Tuning a minibinder against a MarR family regulator

The target is an EPS-associated transcriptional regulator of the MarR family, from Pseudomonadota.

Target sequence: MTGQEIQLRTLKLLEQNPHLSQRELSAELGVSLGKAHYVLKALVNMGWVKLDNFRRSDHKLGYAYLLTAKGIAEKADITVRFLARKQLEYEALREEIEQLKAEVSGVAGKSGRR

Starting binder: DEEEEKELEEVAKELYPKILKELKEIAKAKGVSEDKAAEIFKKLWNKQMKGNPRAALTRIDEMIVTFREAMDKIAKLQ

The predicted pose of the binder on its target:
């Protein structure tokens, strides 16, 4: 997984759950806890994400990772860059499935002579 | 704020032709004309941009899925 792929997936996860913990991010990305910490810290340092504090009803402070306008713009730009990659993956998979279908049809004909 | 919204509008204007280019390649691969692709993209984009640029930019993935499905349907009718 490339650095831009990790960035994109992290930004998507934070949009869905701004209260995502570093441990939860680590699990969702399939990376170490230290890597998840590094990624979050980098996004905050680049100004793509801000850590916001808020009051909870129990008088405790909560935290949220909120995408900034810059973060939304960068997420959109990365999404566009991956359109071509996703199209190539789709076409390759479609061709692979069609080839497998042809092989099954040929195998079915041969096995019918058993 | 006003400055953030203006920034997001500028991003959207810059992304429009980049997205259209990629979506035309998807259409071409499926035998759908570039003119039809551009027509459908414009409709989907305007629907996404209704209201505010932030919402539209956060849902580009959904629009692309809808566009791909539309291309598949059109390709089957041709």
């Amino acid at each position: 997984m490339t650095g831009q792929e990790i960035q994109l997936r992290t930004l998507k996860l934070l949009e869905q759950n701004p209260h995502l913990s570093q441990r939860e991010l680590s699990a969702e990305l399939g990376v170490s806890l230290g890597k998840a910490h590094y990624v979050l810290k980098a996004l905050v340092n680049m100004g793509w994400v801000k850590l916001d504090n808020f009051r909870r009803s129990d008088h405790k402070l909560g935290y949220a990772y909120l995408l900034t306008a810059k973060g939304i713009a960068e997420k959109a730009d990365i999404t566009v860059r991956f359109l071509a990659r996703k199209q190539l993956e789709y076409e390759a998979l479609r061709e692979e499935i069609e080839q497998l279908k042809a092989e099954v049809s040929g195998v079915a004909g041969k096995s019918g002579r058993r | 704020d006003e400055e953030e919204e203006k920034e997001l509008e500028e991003v959207a204007k810059e992304l429009y032709p980049k997205i259209l280019k990629e979506l035309k390649e998807i259409a071409k691969a499926k035998g759908v004309s570039e003119d039809k692709a551009a027509e459908i993209f414009k409709k989907l984009w305007n629907k996404q941009m209704k209201g505010n640029p932030r919402a539209a930019l956060t849902r580009i993935d959904e629009m692309i899925v809808t566009f791909r499905e539309a291309m598949d349907k059109i390709a089957k009718l041709q």

Every structure and effect described here comes from computer prediction, not measurement.

Round 1. Changing glutamate 4 to lysine, in the binder's first helix, is predicted to impair binding. Glu4 rests against the target's Ala69, whereas the lysine variant has no reliable docked position. A positive charge may be unwelcome here, but there are no new contacts to check that against. The starting design remains the current lead.

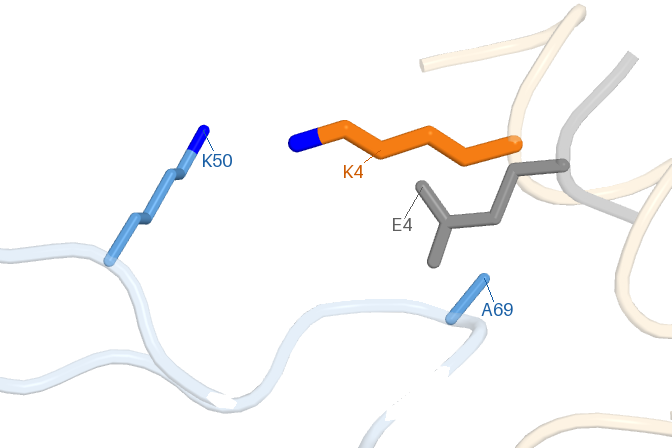
Glutamate 4 to lysine near target Lys50 and Ala69, with the old side chain gray, the new one orange and target residues blue. Each close-up shows one of several predicted models, with close polar atoms joined by dashes; a bond that most other predictions lack is treated as absent in the text.

Round 2. Three edits go into the third helix: arginine 54 to valine, threonine 66 to isoleucine and arginine 68 to serine. Predicted affinity is lower. In the current lead, Arg54 lies against target Ile72, Arg68 hydrogen-bonds to target Gln87, and Thr66 has no consistent partner. The variant cannot be placed confidently. Shortening either arginine could cost a contact, but their effects cannot be separated.

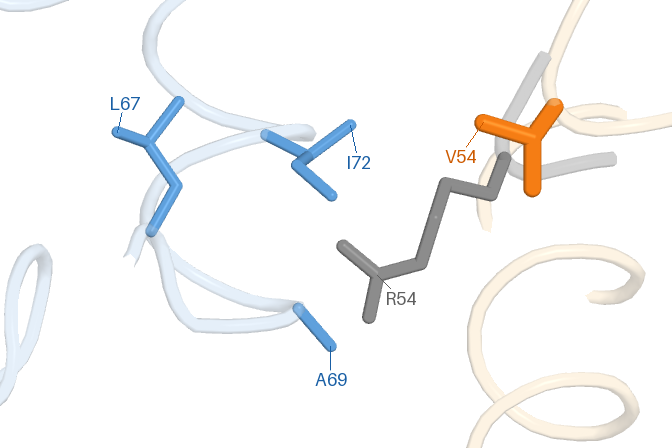
Arginine 54 to valine, with target Leu67, Ala69 and Ile72.

Round 3. With leucine 8 to asparagine, the modelled interface deteriorates sharply. Leu8, in the first helix, covers target Ala69, and without it the binder's placement becomes uncertain. Asparagine is shorter and polar, so this lone edit suggests that the patch needs a substantial hydrophobic partner.

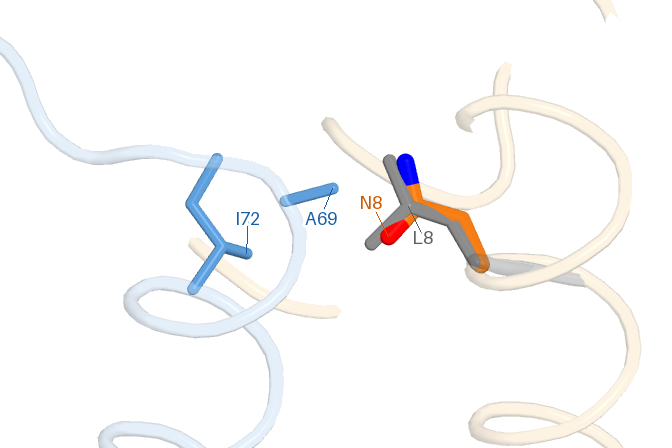
Leucine 8 to asparagine, overlaid on the earlier design's pose, with target Ala69 and Ile72.

Round 4. Alanine 29 to histidine together with arginine 54 to leucine is expected to give a weaker binder. Ala29, late in the first helix, only grazes target Gln87 and Glu91, while Arg54 meets target Ile72. No dependable pose emerges, so it is unclear whether the added ring or the lost arginine is responsible.

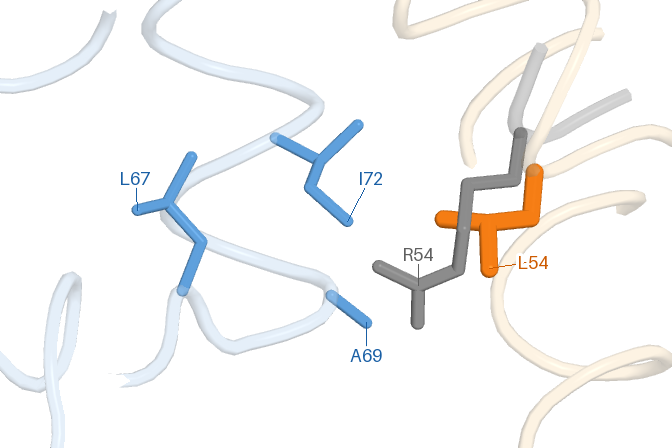
Arginine 54 to leucine beside target Leu67, Ala69 and Ile72.

Round 5. This round pairs leucine 8 to lysine with aspartate 61 to glycine. Predicted affinity is much lower, and the docking is again uncertain. A charged residue replaces the hydrophobic cover on target Ala69, and the third helix gives up the aspartate that forms a salt bridge with target Lys12. Glycine also tends to loosen helices. Round 3 suggests that losing Leu8 could be enough by itself.

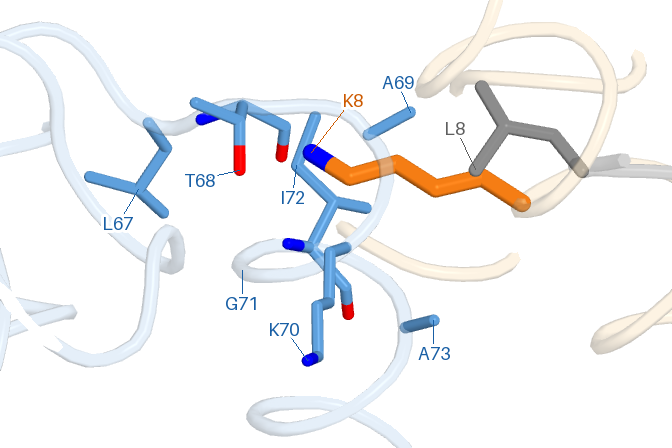
Leucine 8 to lysine, overlaid on the earlier design's pose, with target Leu67 through Ala73.

Round 6. Aspartate 72 to histidine leaves predicted affinity about the same. Neither side chain holds a consistent target contact from this spot late in the third helix, which probably explains the indifference. The binder's Arg68 gains some packing against target Gln87, with no clear benefit. The starting design is still the current lead.

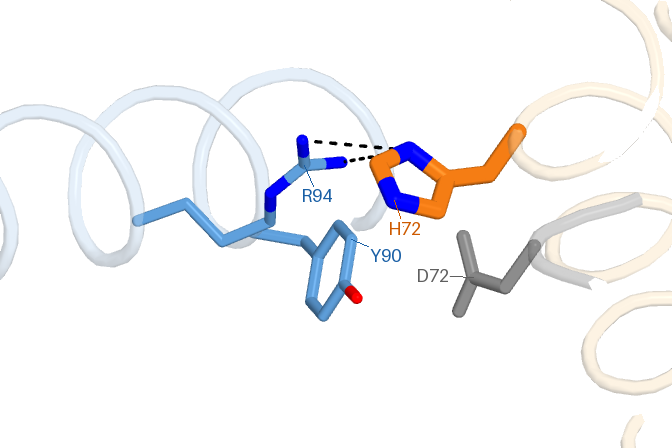
Aspartate 72 to histidine, with target Tyr90 and Arg94.

Round 7. The edits are valine 11 to leucine, glutamate 14 to glutamine and glutamate 62 to alanine, and the modelled interface improves. Val11, in the first helix, touches only target Ala73, while the longer leucine reaches Ala69 as well. Positions 14 and 62 have no regular target partner before or after. Elsewhere, the binder's Leu15, Ile26 and Ile60 pick up target Ala73, Ala84 and Thr79, respectively. Better coverage of the small alanines is a plausible cause, though no edit is tested alone. All three carry forward into the current lead.

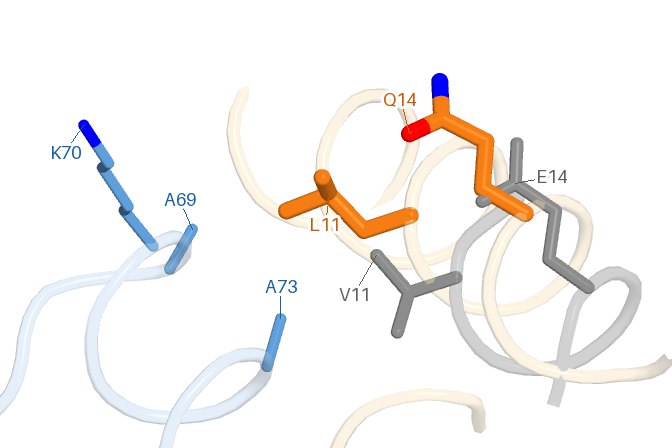
Valine 11 to leucine and glutamate 14 to glutamine, with target Ala69, Lys70 and Ala73.

Round 8. Glutamate 7 to arginine, leucine 8 to alanine and leucine 15 to methionine, all in the first helix, are together predicted to impair binding severely. Positions 7 and 8 now barely reach target Ala69, and both position 8 and the binder's Leu57 lose target Ile72. Met15 keeps target Ala73 but trades Asp77 for Ala76. New hydrogen bonds from Glu4 and Arg54 to the target's backbone apparently cannot make up for the thinner packing.

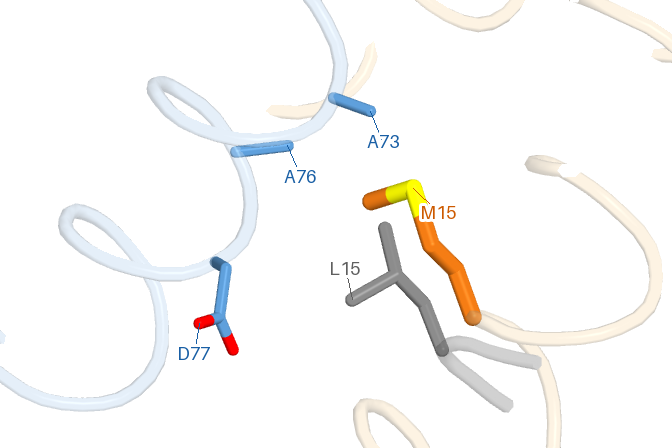
Leucine 15 to methionine, with target Ala73, Ala76 and Asp77.

Round 9. Leucine 15 to phenylalanine is expected to make a far weaker binder. The ring keeps leucine's contacts with target Ala73 and Asp77 and adds Ala76, but the binder shifts. Its Lys18 loses a salt bridge to target Asp77, and its Ile19 and Glu22 come off target Val80. The shifted pose gains contacts with target Leu83 and Ile72, plus a salt bridge from Asp61 to target Lys12. The likely reading is that leucine's shape fits here and the ring displaces a better arrangement.

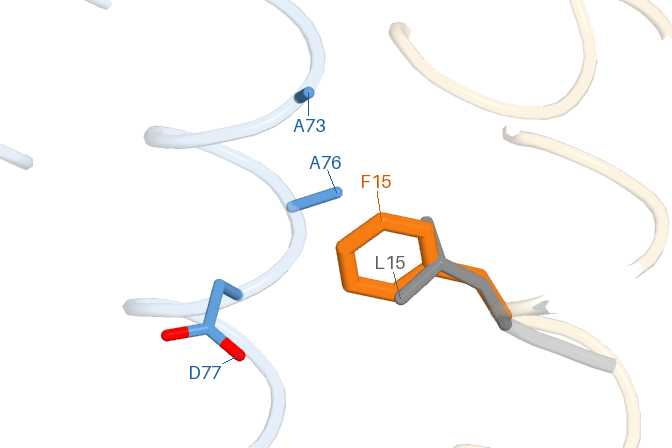
Leucine 15 to phenylalanine, with the old binder overlaid on the new pose and target Ala73, Ala76 and Asp77 drawn.

Round 10. With glutamate 22 to glutamine, lysine 43 to serine and arginine 54 to serine, predicted affinity is lower. Glu22, in the first helix, touches target Val80, Arg81 and Ala84, but glutamine keeps only Val80. Ser54 no longer reaches target Ile72, and the binder's Leu57 loses it too. Position 43, in the second helix, has no stable target contact either way. Packing thins at two sites, and either could matter.

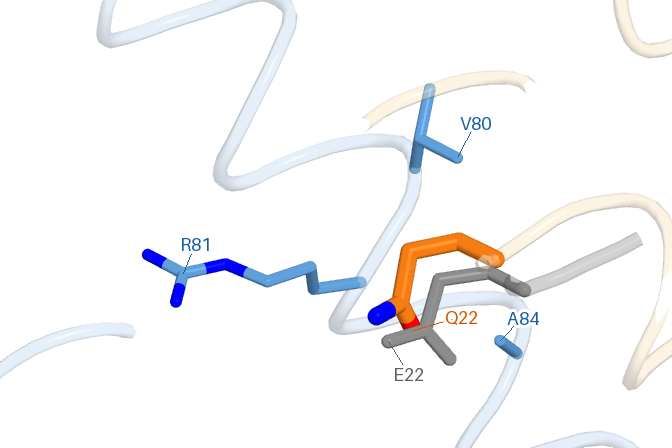
Glutamate 22 to glutamine, with target Val80, Arg81 and Ala84.

Round 11. Glutamate 22 to tyrosine plus methionine 71 to leucine is predicted to improve binding. Tyr22 keeps target Val80 and Arg81 while letting go of Ala84, and the binder's Ile60 gains Val80. Position 71, in the third helix, has no lasting target contact in either form. A broad ring plausibly suits the valine and the arginine's aliphatic stem, though Leu71 could help indirectly. Both edits join the current lead.

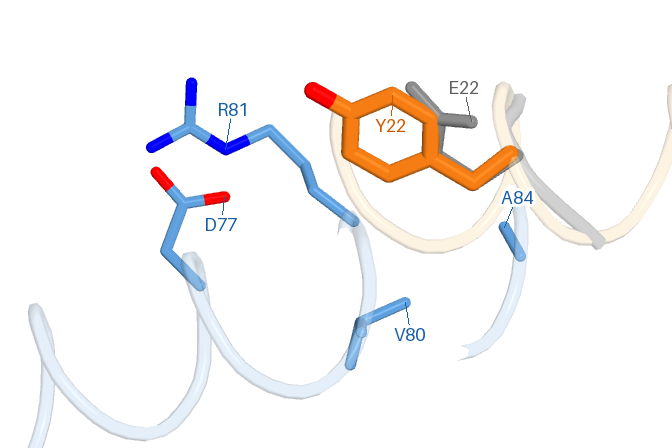
Glutamate 22 to tyrosine, with target Asp77, Val80, Arg81 and Ala84.

Round 12. On changing leucine 57 to phenylalanine in the third helix, the modelled interface deteriorates. Leucine sits against target Ile72, and the ring extends to Ala73 and Ala76 as well. However, the binder's Leu8 loses Ile72. The extra bulk may crowd out a neighbour whose replacement has been costly each time.

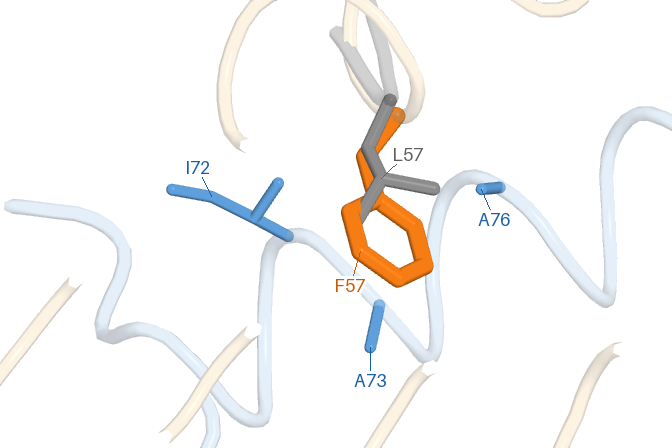
Leucine 57 to phenylalanine, with target Ile72, Ala73 and Ala76.

Round 13. Tyrosine 22 to arginine with isoleucine 60 to alanine leaves the modelled interface essentially level. Arg22 still lies on target Val80 and Arg81, although it brings two positive charges close. Ala60 keeps target Ala76 but loses Thr79 and Val80, and the binder's Leu57 slips off target Ile72. These contacts do not explain the lack of a penalty. The current lead keeps Tyr22 and Ile60.

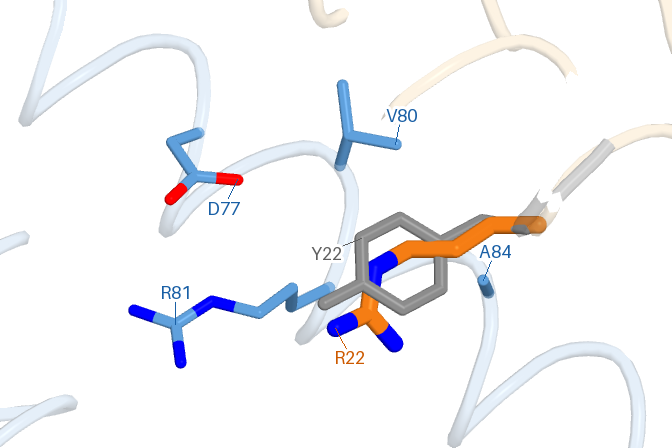
Tyrosine 22 to arginine, with target Asp77, Val80, Arg81 and Ala84.

Round 14. Isoleucine 26 to tyrosine, in the first helix, is expected to yield a weaker binder. Isoleucine touches target Ala84 and Gln87, tyrosine only Gln87. The binder's Tyr22 moves from target Val80 and Arg81 to Leu83, and its Lys30 loses a salt bridge with target Glu91, while its Leu15 gains target Ala76. The ring seems too large to sit here without disturbing nearby contacts.

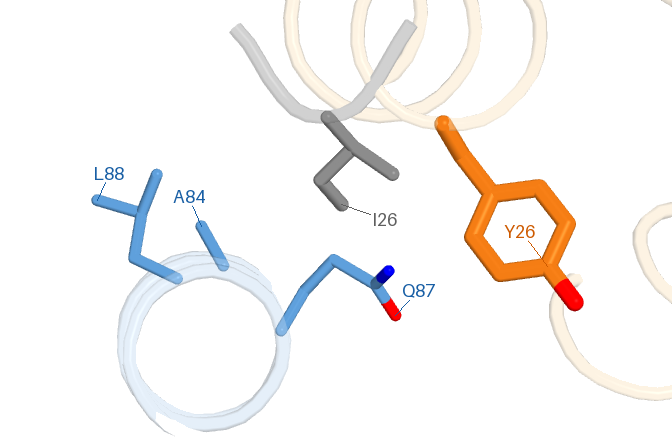
Isoleucine 26 to tyrosine, with target Ala84, Gln87 and Leu88.

Round 15. For isoleucine 64 to phenylalanine, in the third helix, predicted affinity is higher. Isoleucine touches target Val80 and Leu83, whereas the ring spans Leu83 and Ala84. The binder's Tyr22 also gains packing against target Asp77. The small Ala84 probably leaves room for a flat hydrophobic group beside Leu83. This single edit enters the current lead.

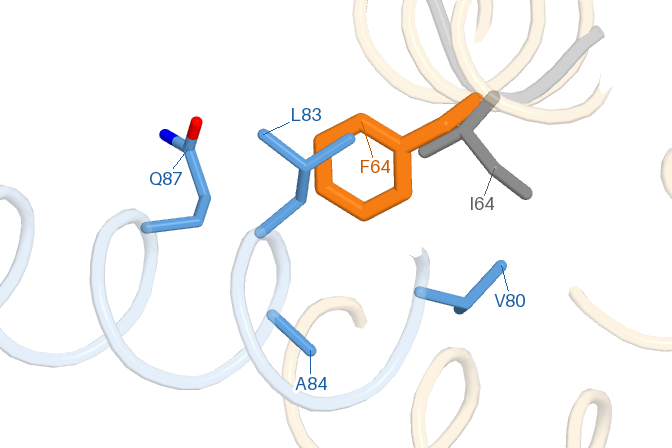
Isoleucine 64 to phenylalanine, with target Val80, Leu83, Ala84 and Gln87.

Round 16. Combining arginine 54 to glutamate with isoleucine 60 to phenylalanine makes predicted affinity much lower. Glu54 still touches target Ile72, but Phe60 loses target Ala76 and Thr79, keeping only Val80. The binder's Tyr22 loses its packing and hydrogen bond with target Asp77, and its Phe64 leaves target Ala84. Crowding by the new ring is plausible, although the charge reversal may contribute.

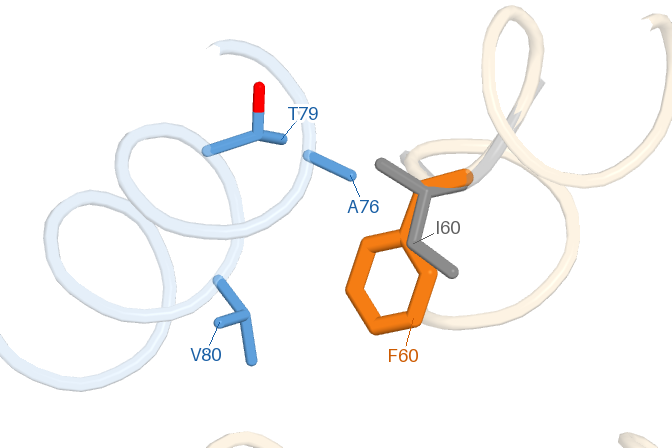
Isoleucine 60 to phenylalanine, with target Ala76, Thr79 and Val80.

Round 17. Glutamate 4 to glutamine with leucine 11 to phenylalanine has no clear effect on predicted binding. Both residues at position 4 merely brush target Leu67, Thr68 and Ala69. Phe11 covers the same target Ala69, Lys70 and Ala73 as leucine, so the larger side chain appears tolerated without adding anything. Neither edit is kept.

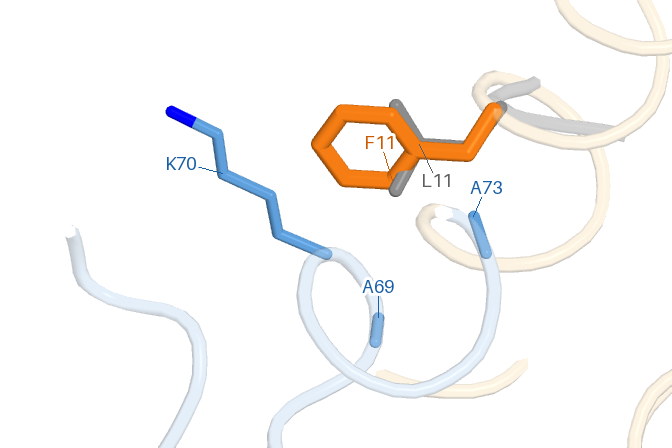
Leucine 11 to phenylalanine, with target Ala69, Lys70 and Ala73.

The best design is the one from round 15, carrying Leu11, Gln14, Tyr22, Ala62, Phe64 and Leu71. It is expected to be a much stronger binder than the starting design, and its interface is modelled with confidence.

Final binder: DEEEEKELEELAKQLYPKILKYLKEIAKAKGVSEDKAAEIFKKLWNKQMKGNPRAALTRIDAMFVTFREALDKIAKLQ

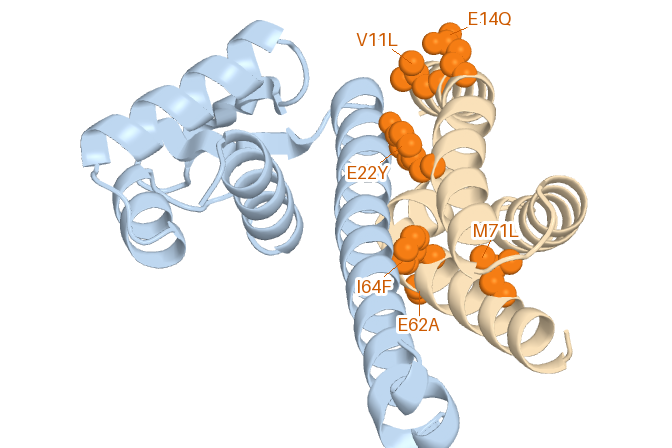
The final complex, with the target pale blue, the binder pale orange and side chains that differ from the start as orange spheres.

The predictions favor well-fitted hydrophobic coverage of the target helix running from Ala69 to Glu91, supplied by the binder's first and third helices. At one end, they favor leucines at binder positions 8, 15 and 57 and leucine or phenylalanine at 11, covering target Ala69, Ile72, Ala73 and Ala76. Arg54 also meets target Ile72 and seems worth keeping, although it is never replaced alone.

Further along, the binder's Ile19, Tyr22 and Ile60 gather around target Val80, while Ile26 and Phe64 cover target Ala84 and its neighbours. Phenylalanine at 64 has the clearest support, and positions 22 and 60 appear to allow some latitude. The modelled polar contacts are binder Lys18 and Tyr22 with target Asp77, binder Arg68 with target Gln87, and binder Lys30 with target Glu91.

The predictions argue against small or polar residues at binder position 8, lysine at 4, and aromatic rings at 15, 26, 57 and possibly 60. Extra bulk looks useful only where it leaves the neighbouring contacts in place.